The target was D,D-heptose 1,7-bisphosphate phosphatase from Campylobacterota.

Target sequence: MIKALFLDRDGVINEDFGYVYKEENFKFMDDVFEVLRYYQNLGYELFIITNQSGIARGYYTKDEFLNLTKFMLNELEKEQIYIKKVYFCPHSPDDNCSCRKPKPGMILKAKDEFDIDLKKSIFFGDKISDMGAGKAAGVGDLYLINSKLNPQHNTYFKTFKNILQTIPNS

Starting minibinder sequence: MSPREKLEEGLRARGRSEDEVERGMAAFLETVRKFGYSDINDLELDEEPEADNVTLIEMLLPAQ

Here is the predicted structure of the unmutated complex.
Amino acid sequence: MIKALFLDRDGVINEDFGYVYKEENFKFMDDVFEVLRYYQNLGYELFIITNQSGIARGYYTKDEFLNLTKFMLNELEKEQIYIKKVYFCPHSPDDNCSCRKPKPGMILKAKDEFDIDLKKSIFFGDKISDMGAGKAAGVGDLYLINSKLNPQHNTYFKTFKNILQTIPNS
Amino acid sequence: MSPREKLEEGLRARGRSEDEVERGMAAFLETVRKFGYSDINDLELDEEPEADNVTLIEMLLPAQ
């Protein structure tokens, strides 16, 4: 079994400008490369779990999403960061699908595909719905990244202002 | 409408009873407080976060 770091894309990896599908609007969050390398070096496999309702809304196509994803993965690889797989949900909230967070469907699919030990895994997200998906799937640690909240570190639920705060003194 | 009222209306629109709305909102408040929110009304609920949080609240209700 492997341990995973599950990552939301928008608001965790890149700045969430809303319906980001073009390279010119894709800006990596501060410190993201350092933080992801840290977890990689601890033996976490990296997975992206992202809601992409812009596809259902017709704001961009699946191919445009995949092209941006290829760009992002290439840039991450230049920084020695290797994403094992990207899971995305193309549906709107009204489509009542099984994959859109806070439902756990994408996480559970990753677990079955890669034999992931969810209890040893972490989920980084910036929304309560991300935490809901992680909790419903049984992910061991749930990290909410929100610059407007004071950090809170109970046994299971942790809040950080930014992802850099999740690692020791850098 | 306040974020709390939006979520309550969302639950009713999905056919939830007033008892389910009351229990779901209480469980949701407990959940968001664990992450450092003081109140449900501190959430930013544009259209998609509102719908997603209604789904999450339904997931917090006990199995029937």

All structures were computational predictions, and each outcome was calculated from the modelled interface rather than measured.

## Mutant 1: E48→D

With the starting design as the template, E48→D in helix 3 was predicted to be neutral. The shorter aspartate lost the hydrogen bond to the target's Y19, but still bonded to S53, lay against P93 and formed salt bridges with R57 and R100. Negative charge beside these arginines seemed to matter more than reach.

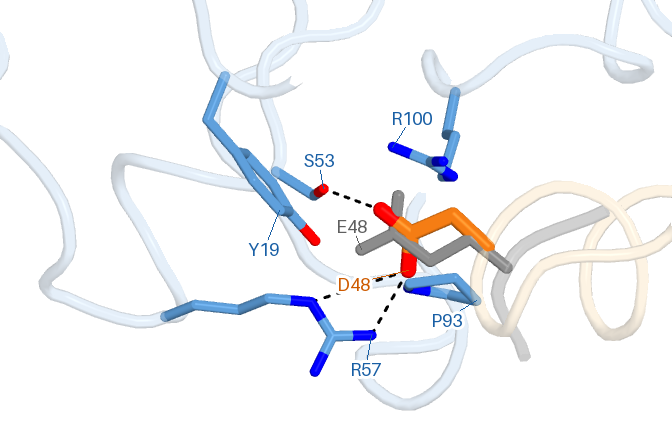
E48→D near target Y19, S53, R57, P93 and R100, with the old side chain gray, the new one orange and target residues blue. Only one of the repeated predictions is pictured each time, with dashes for its possible hydrogen bonds; the discussion ignores those that don't recur across predictions.

## Mutant 2: E22→S

E22→S in helix 2 matched the template in silico. Neither side chain made lasting contact with the target. Backbone hydrogen bonds from binder R33 and K34 to target Q152 disappeared at no evident cost.

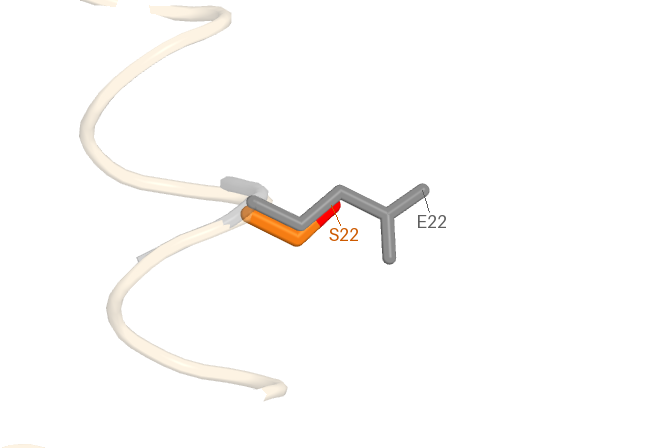
E22→S, with no target residue near enough to draw.

## Mutant 3: K34→F and L56→Y

Together, K34→F in helix 2 and L56→Y in helix 3 were predicted to be deleterious. F34 touched target N154 in place of Q152 and F157, while Y56 kept leucine's target partners, P102, I128 and G132. Binder V32 left target I128, and hydrogen bonds from binder F35 and Y37 to target T159 and N146 broke. The cost could not be assigned to either change alone.

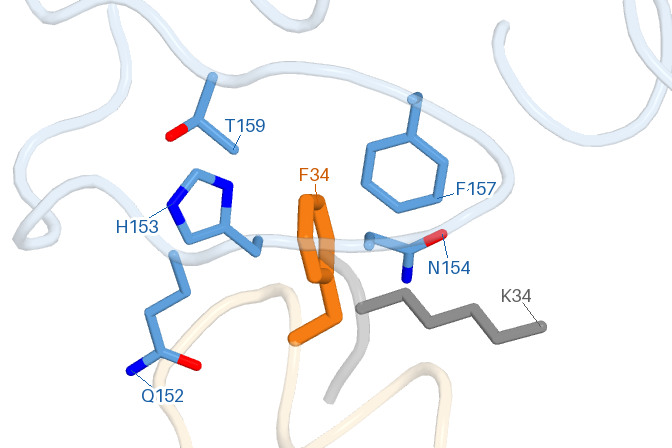
K34→F beside target Q152, N154, F157 and T159.

## Mutant 4: K34→R

The prediction for K34→R was neutral. Arginine preserved lysine's contact with target F157 and the backbone hydrogen bond to Q152, and added a backbone bond to N154. That gain may have been offset by bringing positive charge close to target K135.

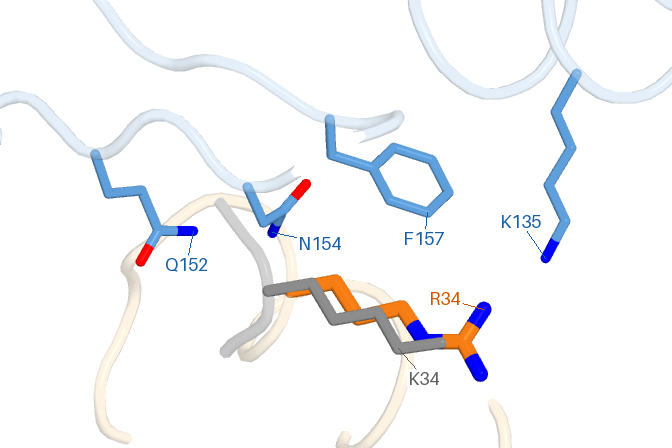
K34→R with target K135, Q152, N154 and F157.

## Mutant 5: Y37→L

Y37→L, in the loop after helix 2, underperformed the template by a wide margin in silico. Tyrosine had rested against target I128 and L149 and hydrogen-bonded to N146. Leucine, shorter and lacking a hydroxyl, reached only L149, and neighbouring helix 2 lost contacts with target I128 and Q152. The site appeared to suit a broad ring with a polar tip.

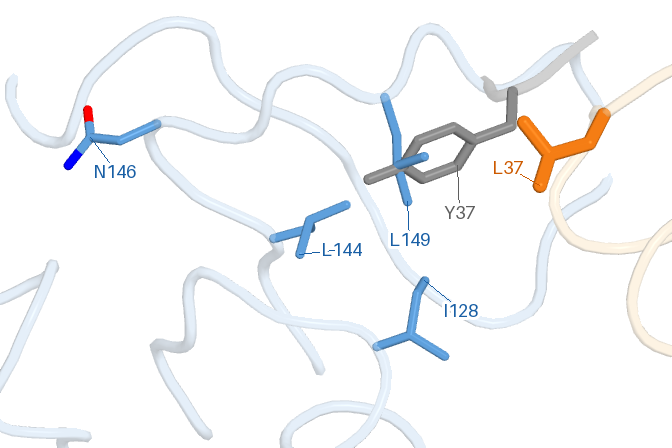
Y37→L among target I128, L144, N146 and L149.

## Mutant 6: K34→Y and G36→L

Combining K34→Y with the loop change G36→L was predicted to be strongly deleterious. Y34 exchanged target Q152 and F157 for N154, and L36 lost glycine's faint contact with target L149 and Q152. Between them, binder F35 came away from target M131 and T159. Glycine may have permitted a turn that leucine disfavored, although the changes were not separated.

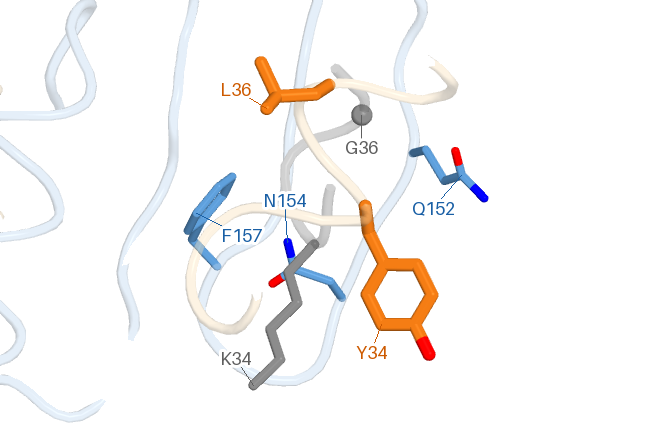
K34→Y and G36→L near target Q152, N154 and F157.

## Mutant 7: F35→P and G36→Y

The mutant carrying F35→P and G36→Y greatly underperformed in silico. At the end of helix 2, F35 had nestled among target I128, M131, L144 and F157, with a backbone hydrogen bond to T159. The mutant could not be placed reliably on the target, so its contacts were unknown. Losing the ring and restricting the backbone at either position were plausible causes.

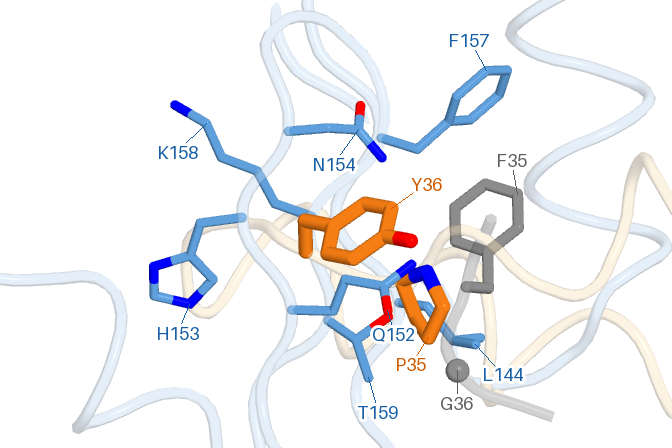
F35→P and G36→Y laid onto the template's pose, near target L144, Q152, F157 and T159.

## Mutant 8: A51→Q

In helix 3, A51→Q was predicted to be neutral. Glutamine leaned on target P93 as alanine had, and its amide found no new partner.

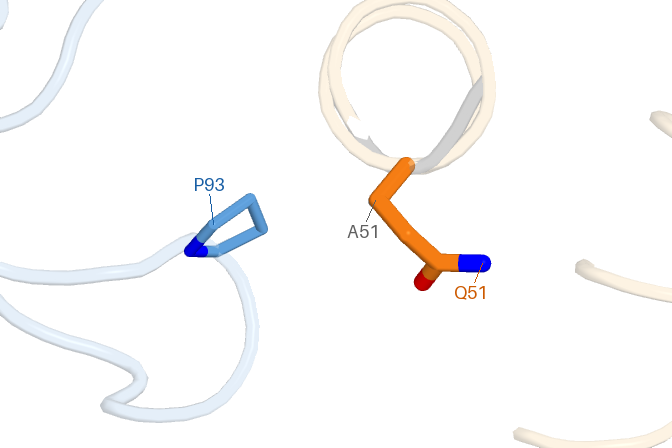
A51→Q beside target P93.

## Mutant 9: E44→R

The loop change E44→R was predicted to be highly deleterious. Glutamate had formed a salt bridge with target K148, whereas arginine set a like charge against it. The binder shifted, so that its E48 and P49 gained contacts while its V32, R33 and K34 lost theirs with target I128 and Q152. The original charge pair probably helped position the binder.

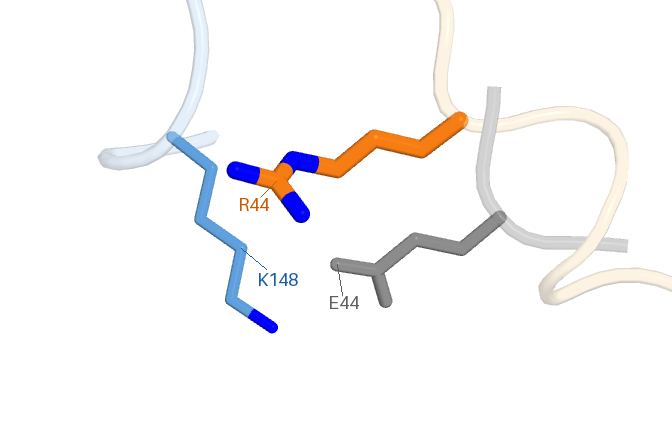
E44→R beside target K148.

## Mutant 10: M59→L

M59→L, late in helix 3, markedly underperformed in silico. Methionine had lain along target P102 and K103; leucine kept P102 but met A136 instead of K103. A longer, unbranched side chain may have followed this surface better, though the modest contact difference did not fully explain so large a loss.

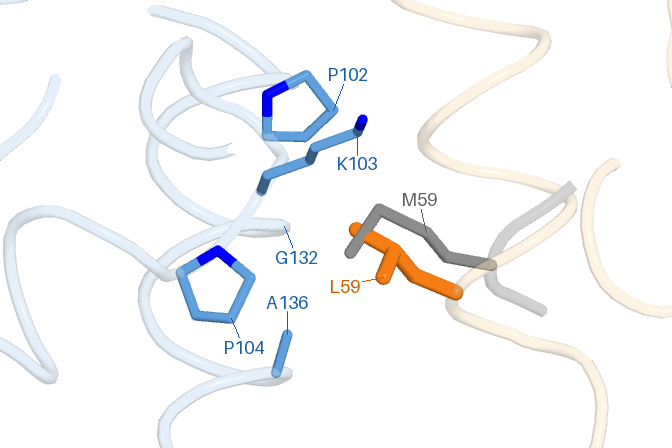
M59→L near target P102, K103 and A136.

## Mutant 11: F35→Y and A51→N

Pairing F35→Y with A51→N was predicted to be strongly deleterious. Y35 kept target I128 and F157 and gained Y156, but lost M131, L144 and the backbone bond to T159. N51 stayed against target P93. The binder moved, its D46 pairing with target K127 while helix 2 shed further contacts. Either change could have driven the shift.

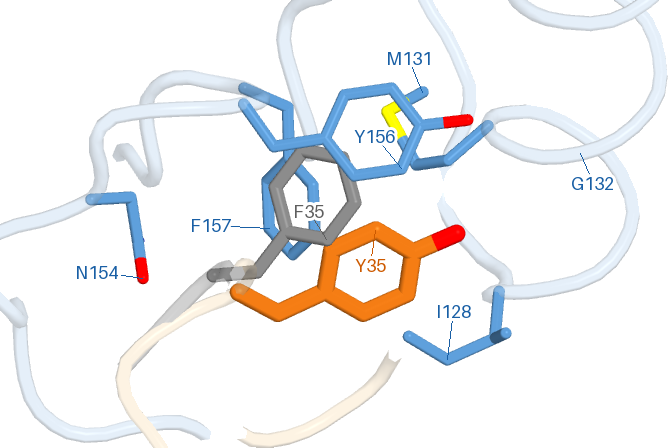
F35→Y near target I128, M131, Y156 and F157, with the old binder laid onto the new pose.

## Mutant 12: K34→T

K34→T performed on a par with the template in silico. Threonine only grazed target Q152, N154 and F157, while binder L43 picked up target I128. Lysine's firmer contacts with target Q152 and F157 therefore looked dispensable.

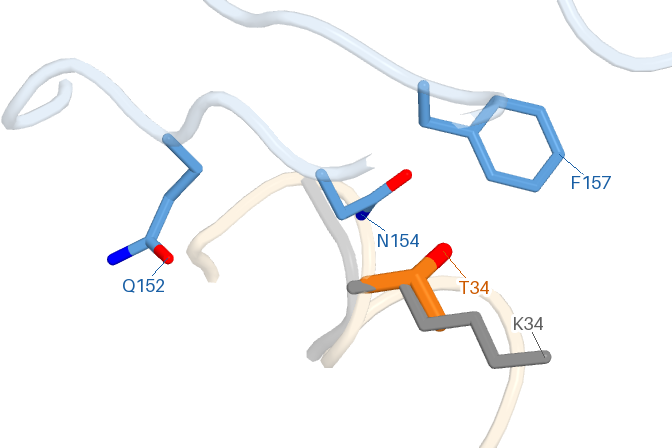
K34→T with target Q152, N154 and F157.

## Mutant 13: P62→A

P62→A, near the end of helix 3, outperformed the starting design in silico and became the template. Neither residue engaged the target. Elsewhere, binder F35 gained target Y156, while binder K34 left target Q152 and F157 and approached K135. These contacts did not clearly explain the gain. Alanine may have steadied the helix, since it has the backbone NH that proline lacks.

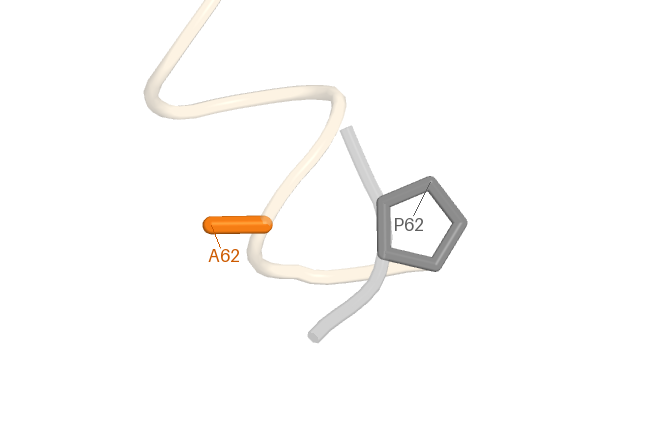
P62→A, with the old binder laid onto the new pose and no target residue near enough to draw.

## Mutant 14: E48→H

On the new template, E48→H was predicted to be deleterious. Histidine hydrogen-bonded to target Y19, S53 and R57 and stayed against P93, but the salt bridges to R57 and R100 were gone. A mostly uncharged ring apparently could not replace a carboxylate at this basic site.

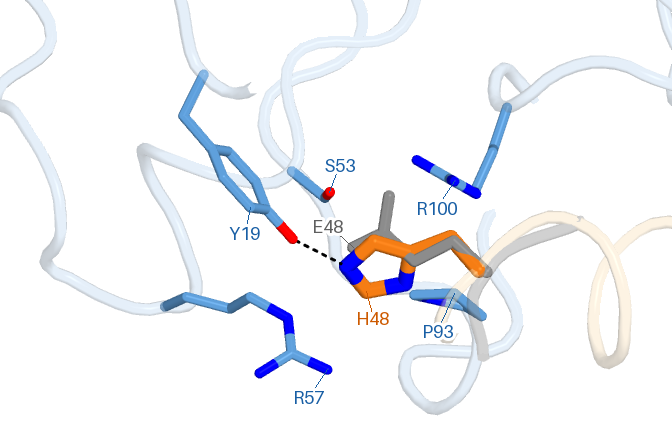
E48→H among target Y19, S53, R57, P93 and R100.

## Mutant 15: L43→F

The loop mutant L43→F underperformed in silico. Leucine had brushed target I128, but phenylalanine found no lasting partner. Binder F28, F35 and L56 also lost contact with target I128, L142 and G132, respectively, suggesting that the bulkier ring disturbed the surrounding hydrophobic face.

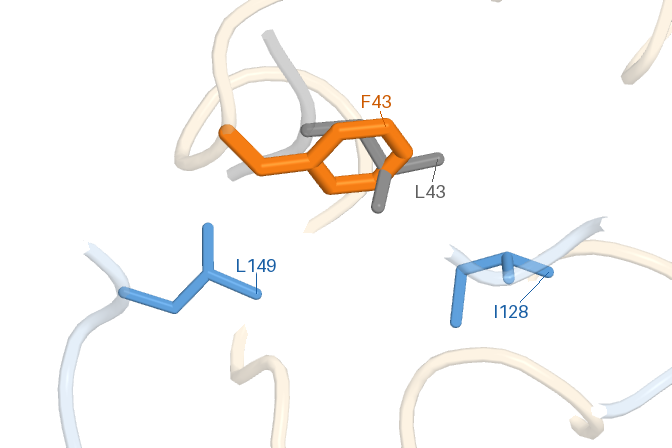
L43→F near target I128 and L149.

## Mutant 16: E22→S and F35→Y

Pairing E22→S with F35→Y was predicted to be beneficial, and both joined P62→A in the template. S22 remained clear of the target. Y35 kept target I128, M131 and Y156 and traded L142 for L144, while binder K34 no longer sat near the like charge of target K135.

E22→S alone had been neutral, which hinted at a role for tyrosine, but that test used the earlier template. F35→Y was never tried alone and had fared very poorly alongside A51→N, so the gain belonged to the pair.

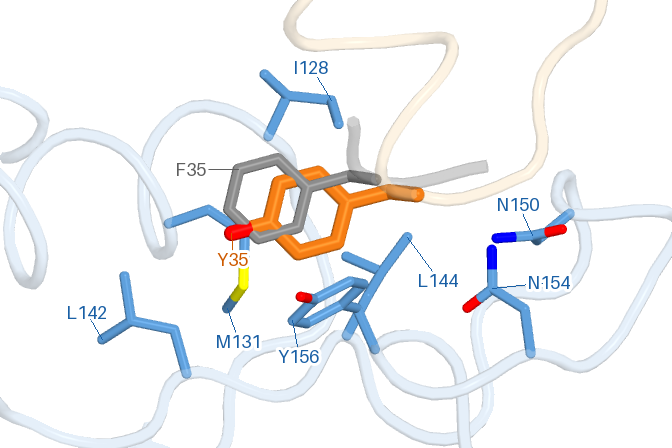
F35→Y among target I128, M131, L142, L144 and Y156.

## Mutant 17: G36→R

G36→R underperformed the updated template severely in silico. Glycine had skimmed target P151, Q152 and N154, whereas arginine held no contact. Binder T31 gained target Y156, but binder Y35 lost target M131 and L144, and binder F28 left target I128. As with the earlier replacements here, losing glycine's flexibility may have unseated the end of helix 2.

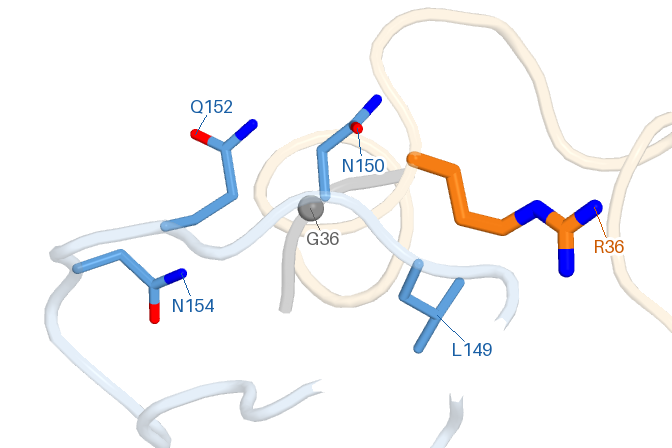
G36→R near target L149, N150, Q152 and N154.

## Mutant 18: P49→D

Early in helix 3, P49→D was predicted to be beneficial and was carried into the template. Proline had no stable target partner, while aspartate lay against target K127 and formed a salt bridge, the likely source of the gain. Binder E47 meanwhile lost a salt bridge with target R57, but also escaped the like charge of target D94.

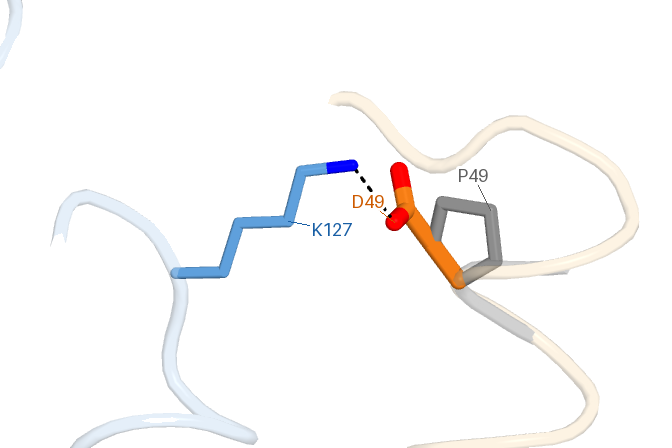
P49→D beside target K127.

## Mutant 19: E48→M

The prediction for E48→M was deleterious. Methionine still touched target R57 and P93, but gave up the hydrogen bonds to Y19 and S53 and the salt bridges to R57 and R100. Binder Y35 gained target F157, while binder L56 lost target I128 and G132. Alongside the aspartate and histidine results, this pointed to a need for negative charge.

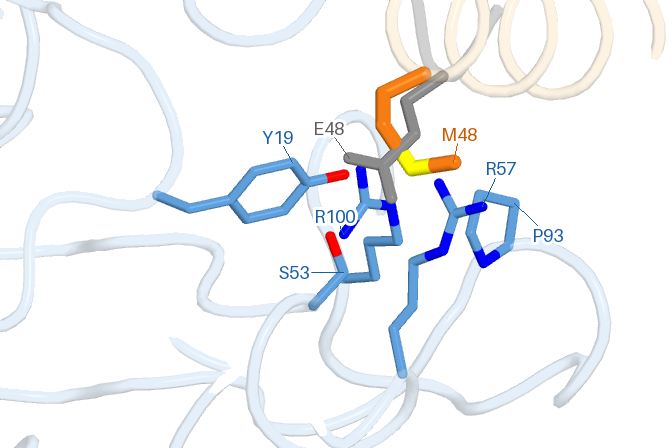
E48→M among target Y19, S53, R57, P93 and R100.

## The final design and what the predictions favored

The best design was mutant 18, which carried E22→S, F35→Y, P49→D and P62→A and far outperformed the starting design in silico.

Final sequence: MSPREKLEEGLRARGRSEDEVSRGMAAFLETVRKYGYSDINDLELDEEDEADNVTLIEMLLAAQ

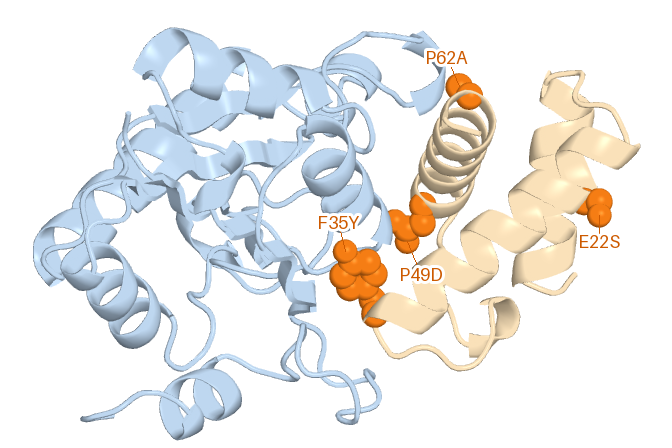
The whole final complex, with the target pale blue, the binder pale orange and side chains that differ from the start as orange spheres.

The predictions favored acidic binder residues opposite the target's basic ones: E44 at K148, glutamate or aspartate 48 at R57 and R100, and D49 at K127. Binder D52 also paired with target R100, though it was never varied.

They also favored hydrophobic cover around target I128, supplied by binder F28, V32, Y35, Y37 and L56. The better designs had an aromatic ring at binder position 35 that reached target M131, and a tyrosine at 37 that bonded to target N146. Binder T55 and M59 covered target P102 and K103, with methionine preferred to leucine at 59. Away from the interface, alanine was preferred to proline at 62.

Binder position 34 tolerated arginine or threonine, and 51 tolerated glutamine. The predictions argued against removing the charge at 48, reversing it at 44, putting phenylalanine at 43, shortening Y37 to leucine or replacing G36.